Researcher: The site I want to bind is a run of exposed strands with a helix beside them, on a UPF0033 domain-containing protein from Candidatus Marsarchaeota. Acidic side chains, lysines and small greasy residues sit close together there, so a binder has to pair charges and cover hydrophobic surface at once. The starting point is an antibody Fv, numbered sequentially along each chain.

Target sequence: MDFGYQLKLERILDVTGKFCPEPVLRVMQAMESLKKGDLLVVLADDPAAERDLVEWAKRKNYKVVSLEKTGRTIKVVIEKAQ

Starting heavy-chain and light-chain sequences: VH: QVQLQESGAELVRPGASVKLSCKASGYLSTFYSNNWVKQRPGQGLEWIGNIDLVIGGTNYNQKFKDKATLTVDKSSNTAYIQLSSPTSEDSAVYYCTRREGRDIYWGQGTTLTVSA VL: DIQLTQSPALMSASPGEKVTMTCSASSSVYFIYWYQQKPRSSPKPWIYLDSNLASGVPARFSGSGSGTSYSLTISSMEAEDAATYYCQQLYYTPYTFGGGTKLELK

What holds this complex together?

Modeller: In the model, heavy-chain Asp52 pairs with target Lys75, Arg99 with target Glu68, and Glu100 with target Lys8. Heavy-chain Phe31 covers target Val41, while light-chain Tyr30 and Tyr91 rest on target Leu67. Everything said here about binding comes from a structure prediction model; no laboratory test stands behind it. A change enters the parent sequence only if predicted binding improves.

Researcher: Take heavy-chain V54F with heavy-chain R99M. Is that variant an upgrade?

Modeller: No, a large downgrade by prediction. In the parent sequence, Val54 touches target Leu43 and Lys75, and Arg99 forms a salt bridge with target Glu68. The model can't place this variant with confidence, so its new contacts are unreadable. One likely factor is that methionine has no charge to offer Glu68, but the two changes aren't separated.

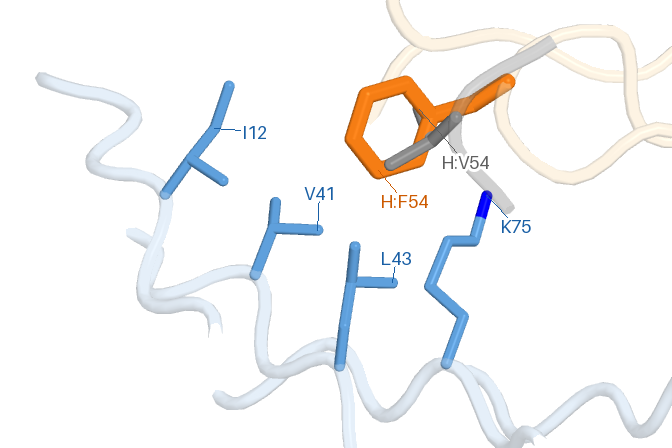
Close-up of heavy-chain V54F, with the old side chain gray, the new one orange, and target Ile12, Val41, Leu43 and Lys75 blue. Throughout, dashed lines are the polar contacts of just the one model drawn; the text goes by what most predictions agree on, which may be fewer bonds.

Researcher: Back to the parent sequence. Would ordering heavy-chain R99Y and R102F with light-chain Y30L give me a better binder than I have now?

Modeller: No, a much worse binder is predicted. The antibody lands elsewhere on the target. Tyr99 now meets target Pro21 instead of Glu68, and Phe102 leaves Val65 for Val24, Leu25, Met28, Trp56 and Arg59. Light-chain Leu30 touches Gln29, where Tyr30 had covered Val54 and Leu67. Perhaps the added aromatic surface favors that other greasy patch; which change matters most is unknown.

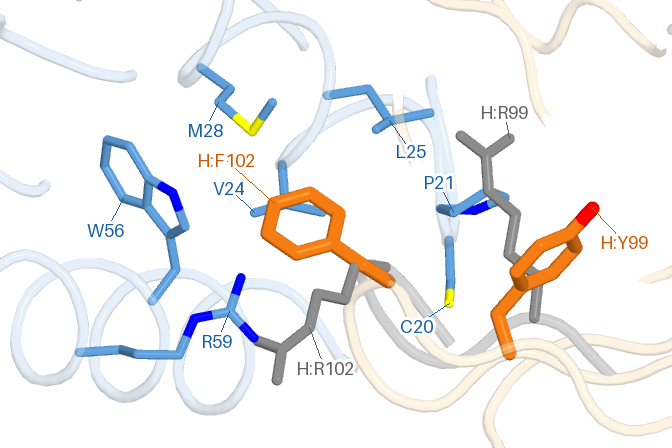
Close-up of heavy-chain R102F and R99Y, the old binder laid onto the new pose, with target Cys20, Pro21, Val24, Leu25, Met28, Trp56 and Arg59.

Researcher: Now heavy-chain Y32A, S33G and R102G together. Does binding to the target go down?

Modeller: No, it is expected to stay about level. Tyr32 had only a slight contact with target Lys75, and Ser33 a hydrogen bond to Glu68; both are lost. Gly102 keeps hold of Val65 through a backbone-to-backbone hydrogen bond. The pose shifts, and heavy-chain Phe31 gains Leu39 while Val54 gains Ile12. Those new hydrophobic contacts may offset the losses. The parent sequence stays.

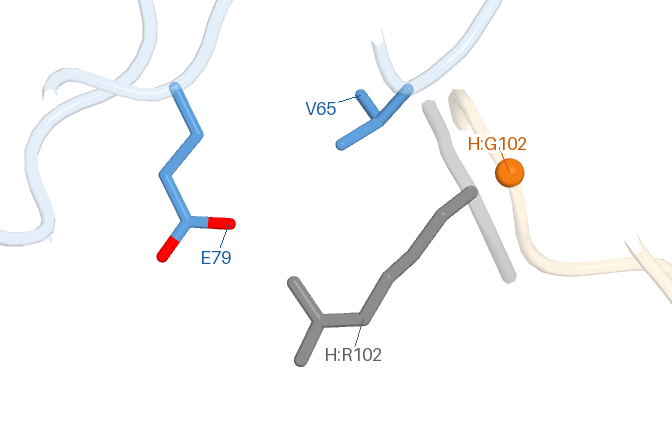
Close-up of heavy-chain R102G, with target Val65 and Glu79.

Researcher: Heavy-chain I55V on its own: is it an upgrade?

Modeller: No, more of a sidegrade in the prediction. Ile55 lies against target Thr70, Thr73 and Lys75, and Val55 keeps only Lys75. Valine is a smaller side chain, which probably explains the lost contacts, yet they seem to cost little. The parent sequence keeps Ile55.

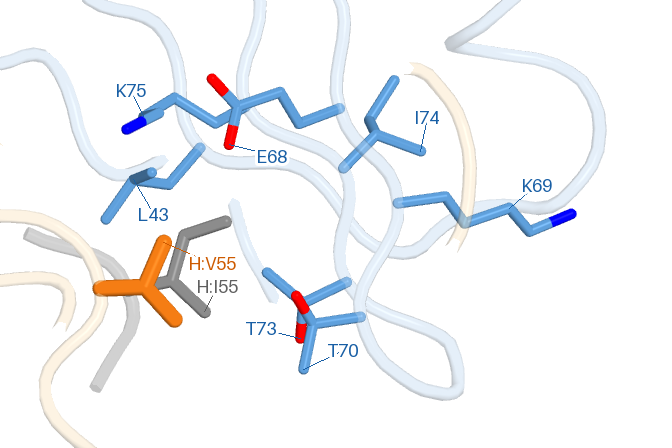
Close-up of heavy-chain I55V, with target Leu43, Glu68, Lys69, Thr70, Thr73, Ile74 and Lys75.

Researcher: Would heavy-chain Y27I, T30E and E100S give me a better binder?

Modeller: No, a far worse binder, according to the model. In the parent sequence Tyr27 covers target Gln6 and Lys8, Thr30 touches Leu7, and Glu100 forms a salt bridge with Lys8. The variant has no reliable placement, so nothing can be read from its contacts. Serine is uncharged and can't replace that salt bridge, which may contribute, but three changes came together.

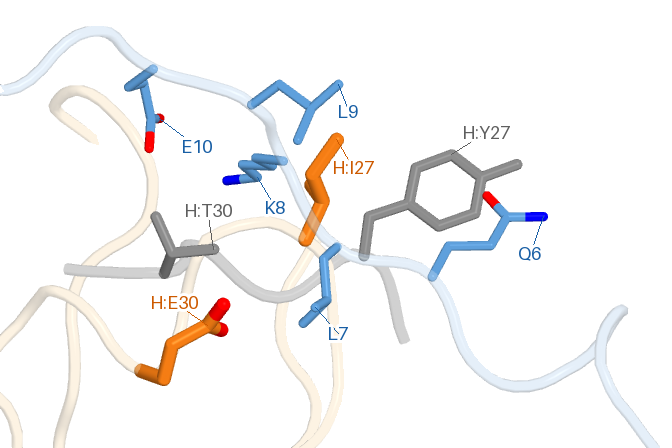
Close-up of heavy-chain Y27I and T30E, the variant laid onto the earlier design's pose, with target Gln6, Leu7, Lys8, Leu9 and Glu10.

Researcher: Next, light-chain Y92I alone. Is binding going down after this change?

Modeller: No, predicted binding goes up instead, and Y92I joins the parent sequence. The local contacts don't explain it: Tyr92 only grazes target Lys69, and so does Ile92. The one gain listed is distant, a salt bridge between heavy-chain Arg102 and target Glu79. Opposite charges make that favorable, but whether it drives the improvement is unclear.

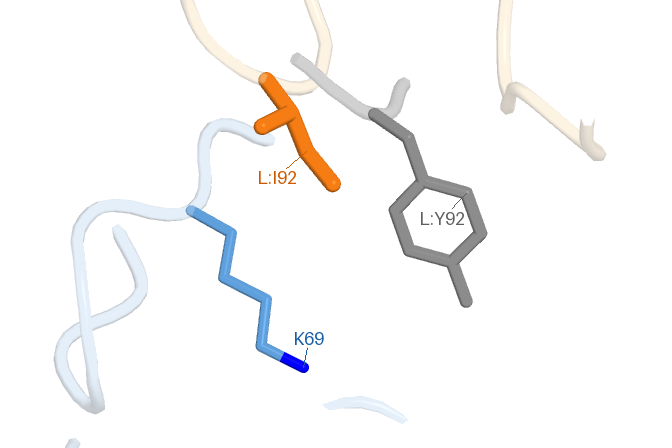
Close-up of light-chain Y92I, with target Lys69.

Researcher: On that new parent sequence, is the variant with heavy-chain F31V and D52N and light-chain Y30L an upgrade?

Modeller: No, a steep downgrade is predicted. Phe31 spans target Glu10, Arg11, Ile12 and Val41, but Val31 keeps only Ile12. Asn52 hydrogen-bonds to Glu68 and loses the salt bridge that Asp52 makes with Lys75. Light-chain Leu30 retains a faint contact with Leu67, without Tyr30's hydrogen bond to Glu50. The likely theme is lost aromatic surface and lost charge, though the shares can't be divided.

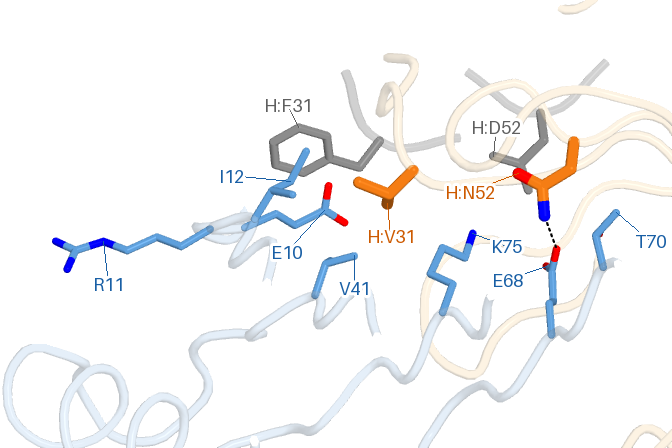
Close-up of heavy-chain F31V and D52N, with target Glu10, Arg11, Ile12, Val41, Glu68, Thr70 and Lys75.

Researcher: Would light-chain L90M with Y91N make a better binder than the parent sequence?

Modeller: No, a much worse one is expected. Residue 90 has the same marginal contact with target Leu67 and Glu68 either way. Tyr91 is different: it hydrogen-bonds to Glu50 and covers Glu50, Leu67 and Lys69, whereas Asn91 only brushes Glu50 and Leu67. Asparagine lacks the aromatic ring, a plausible reason for the drop. New heavy-chain hydrogen bonds, including Ser33 to Glu68, don't rescue the prediction.

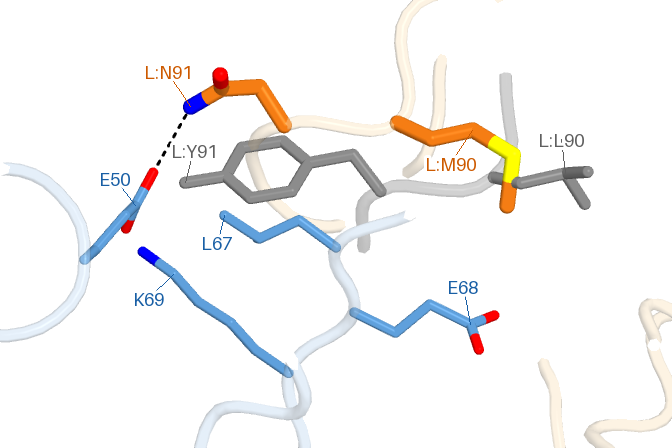
Close-up of light-chain Y91N and L90M, with target Glu50, Leu67, Glu68 and Lys69.

Researcher: And heavy-chain L28I with D52Q, does binding go down?

Modeller: Yes, it goes down, and by a wide margin in the prediction. Ile28 keeps its backbone hydrogen bonds with target Gln6 and Lys8 and even adds contact with Leu7. Gln52 merely skims Glu68 and Thr70, and the salt bridge to Lys75 is gone. Glutamine is neutral, so the missing charge pair is the likelier cause, although neither change is tested alone.

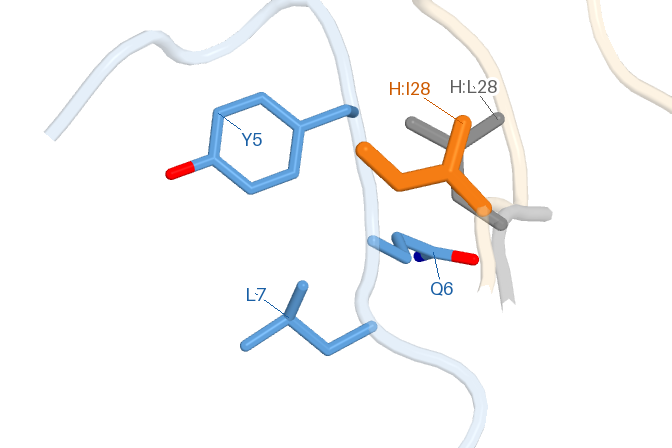
Close-up of heavy-chain L28I, with target Tyr5, Gln6 and Leu7.

Researcher: Heavy-chain R99K by itself: upgrade or not?

Modeller: Not an upgrade, more of a sidegrade by prediction. Lys99 keeps both of Arg99's main contacts, a hydrogen bond to target Ser66 and a salt bridge with Glu68. Both residues are positively charged, which probably explains the even result. The parent sequence retains Arg99.

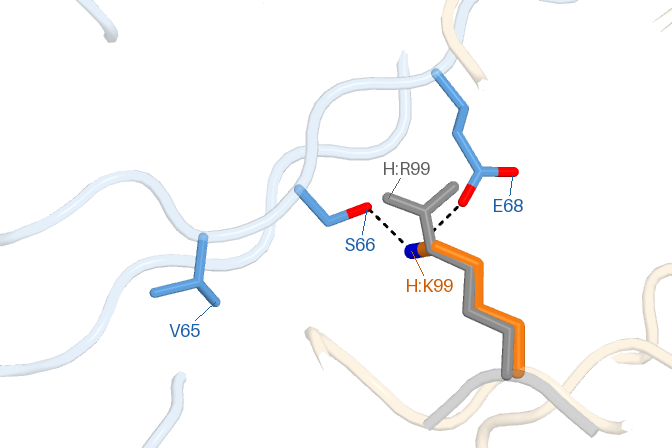
Close-up of heavy-chain R99K, with target Val65, Ser66 and Glu68.

Researcher: Would I get a better binder from heavy-chain N34Y, G101H and R102S together?

Modeller: Yes, a better binder is predicted, and all three changes enter the parent sequence. Residue 34 has no steady target contact before or after. Gly101 is marginal, while His101 hydrogen-bonds to target Glu10 and covers Glu10, Leu39 and Val77. Ser102 stays on Val65 but gives up Arg102's salt bridge with Glu79. Contacts with the target's first strand at heavy-chain Tyr27 and Leu28 also thin out. Histidine's added polar and ring surface may outweigh this, but the trio isn't dissected.

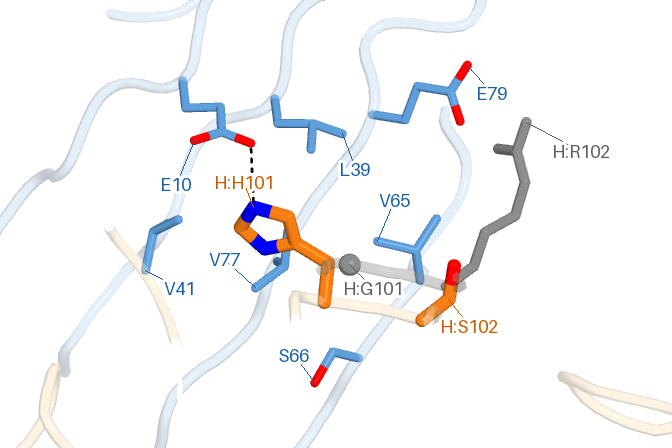
Close-up of heavy-chain G101H and R102S, with target Glu10, Leu39, Val41, Val65, Ser66, Val77 and Glu79.

Researcher: From there, heavy-chain G57T plus another try of R99K. Is binding going down?

Modeller: No, it goes up instead in the prediction, and both changes are carried forward. Gly57 makes no steady contact, and Thr57 only skims target Thr70. Lys99 again keeps the hydrogen bond to Ser66 and the salt bridge with Glu68, while heavy-chain Ile55 loses Lys75. The contacts don't account for the gain. R99K alone was level in an earlier parent sequence, so it can't simply be credited here, and G57T isn't isolated.

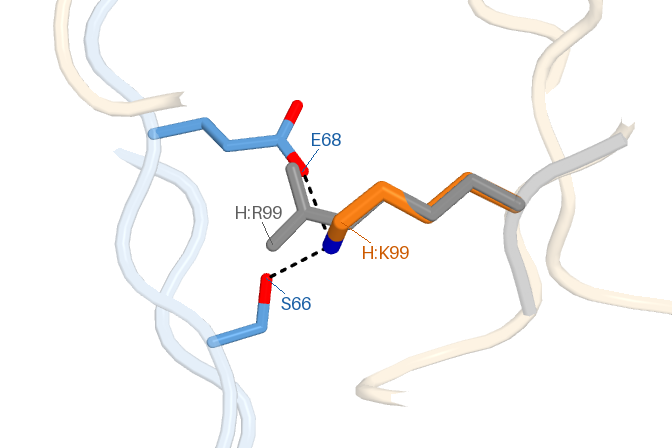
Close-up of heavy-chain R99K, with target Ser66 and Glu68.

Researcher: Is heavy-chain T30P with light-chain Y95F an upgrade on this parent sequence?

Modeller: No, a sidegrade, as far as the model can tell. Pro30 grazes target Glu10 just as Thr30 does. Phe95 still lies against Glu68 but loses Tyr95's hydrogen bond, since phenylalanine has no hydroxyl. That bond therefore appears dispensable in this pairing. Neither change is kept.

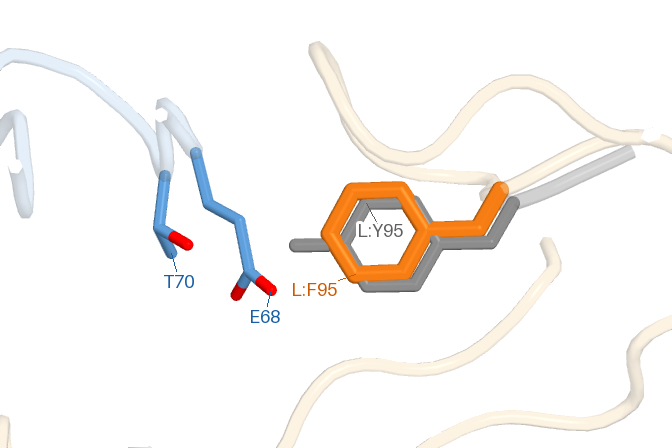
Close-up of light-chain Y95F, with target Glu68 and Thr70.

Researcher: Would heavy-chain V54F with light-chain Y30S and F31Y be a better binder?

Modeller: No, a far worse binder is predicted. Phe54 actually touches more of the target, adding Ile12, Val41 and Leu43 to Lys75. Light-chain Ser30 hydrogen-bonds to the backbone of Leu67 but loses Glu50 and Val54, and Tyr31 trades contact with Ser66 for a hydrogen bond to the backbone of Val64. Light-chain Tyr95 also loses Glu68. Serine's small size at position 30 may be part of the problem; the mixture prevents a firm assignment.

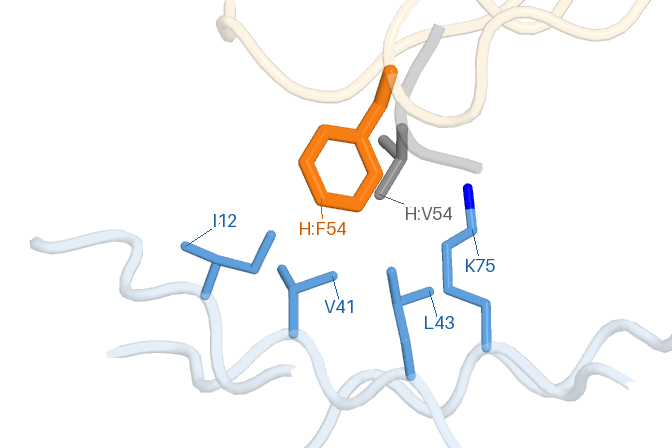
Close-up of heavy-chain V54F, with target Ile12, Val41, Leu43 and Lys75.

Researcher: Light-chain L90F, alone on the parent sequence: does it lower binding?

Modeller: No, the prediction stays about level. Phe90, like Leu90, only skims target Leu67 and Glu68. Neighboring Tyr95 loses its packing against Glu68, with no visible penalty. The larger ring seems to find no extra target surface here. Leu90 remains.

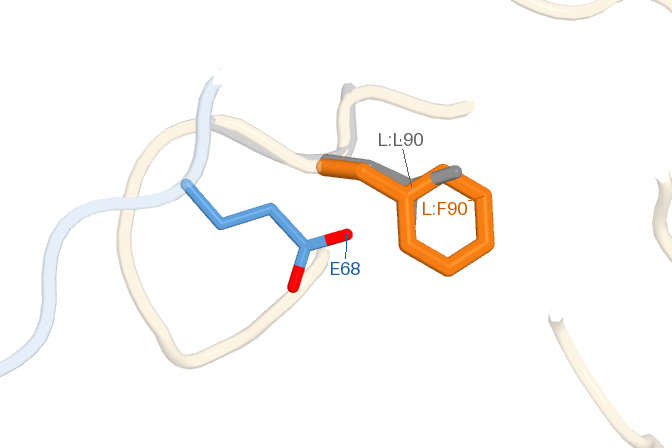
Close-up of light-chain L90F, with target Glu68.

Researcher: Is light-chain N52S an upgrade?

Modeller: No, another sidegrade is predicted. Asn52 has no steady target contact, and Ser52 gains only a passing one with Lys63. Both side chains are polar and uncharged, so a small effect is unsurprising. The parent sequence is unchanged.

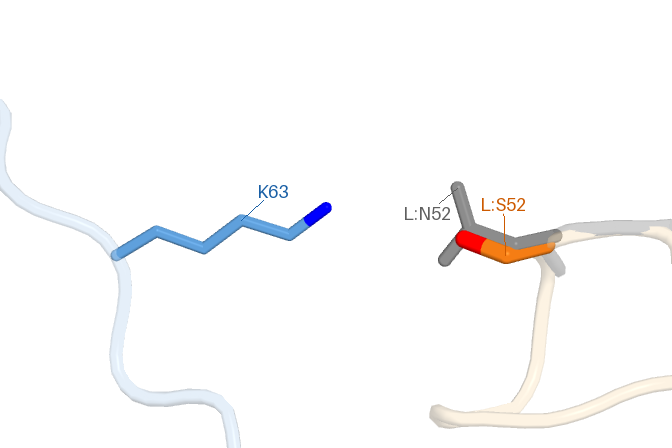
Close-up of light-chain N52S, with target Lys63.

Researcher: Would combining light-chain L90F and Y95F give me a better binder?

Modeller: No, an equivalent one, by prediction. Phe90 keeps the same slight contact with target Leu67 and Glu68. Phe95 again loses the hydrogen bond to Glu68 while staying against it. Keeping the aromatic ring at 95 may be enough. Neither change is carried forward.

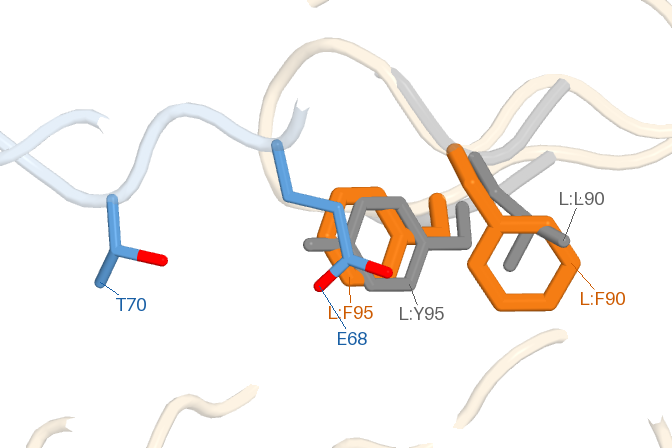
Close-up of light-chain Y95F and L90F, with target Glu68 and Thr70.

Researcher: Last, heavy-chain N59S. Is binding going down after it?

Modeller: No, it is modelled as staying level. Asn59 and Ser59 both make only a glancing contact with target Thr70, so there is probably little to lose. Light-chain Tyr95 no longer rests on Glu68, again without a clear cost. Asn59 stays.

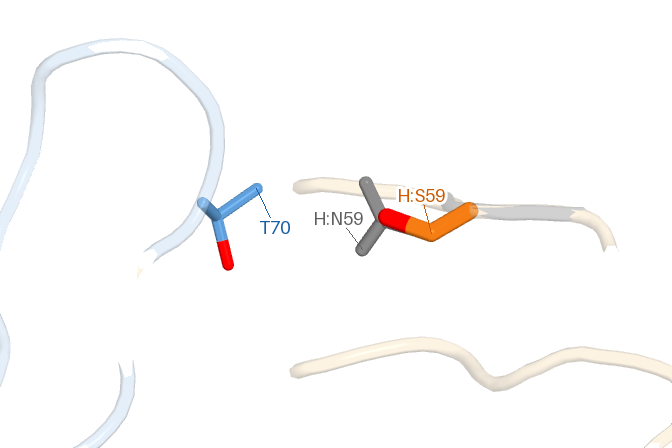
Close-up of heavy-chain N59S, with target Thr70.

Researcher: Which sequence is the overall best, then?

Modeller: The parent sequence that includes G57T and R99K, predicted to be far better than the start. It carries heavy-chain N34Y, G57T, R99K, G101H and R102S, and light-chain Y92I.

Final heavy-chain and light-chain sequences: VH: QVQLQESGAELVRPGASVKLSCKASGYLSTFYSYNWVKQRPGQGLEWIGNIDLVIGTTNYNQKFKDKATLTVDKSSNTAYIQLSSPTSEDSAVYYCTRKEHSDIYWGQGTTLTVSA VL: DIQLTQSPALMSASPGEKVTMTCSASSSVYFIYWYQQKPRSSPKPWIYLDSNLASGVPARFSGSGSGTSYSLTISSMEAEDAATYYCQQLYITPYTFGGGTKLELK

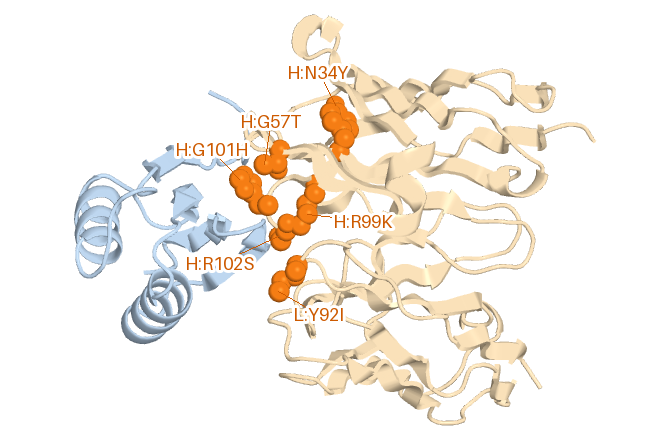
The whole final complex, target pale blue and binder pale orange, with side chains that differ from the start as orange spheres.

Researcher: What does this target want from a binder?

Modeller: The predictions favor charges matched to the strands. Keep a positive side chain at heavy-chain 99 for target Glu68 and Ser66: lysine and arginine both serve, while the variants with methionine or tyrosine fall far behind. Keep Asp52 for Lys75, since the variants with neutral asparagine or glutamine do badly, though always alongside other changes.

They also favor aromatic side chains at heavy-chain 31 and light-chain 30 and 91, covering Val41, Leu67 and the neighborhood of Glu50. Every variant that shrinks one of these drops sharply, again never in isolation. His101 on the heavy-chain looks useful against Glu10, Leu39 and Val77, within an improving trio.

Avoid phenylalanine at heavy-chain 54: both variants containing it fail, even when it gains contacts. Be wary of phenylalanine at heavy-chain 102, where glycine and serine appear in variants that hold level or improve. Heavy-chain 55 and 59 and light-chain 52, 90 and 95 tolerate the conservative changes tested alone or in level combinations, so they look like poor places to seek large gains. More contact isn't automatically better here; the right charge and shape at a few positions seem to matter more.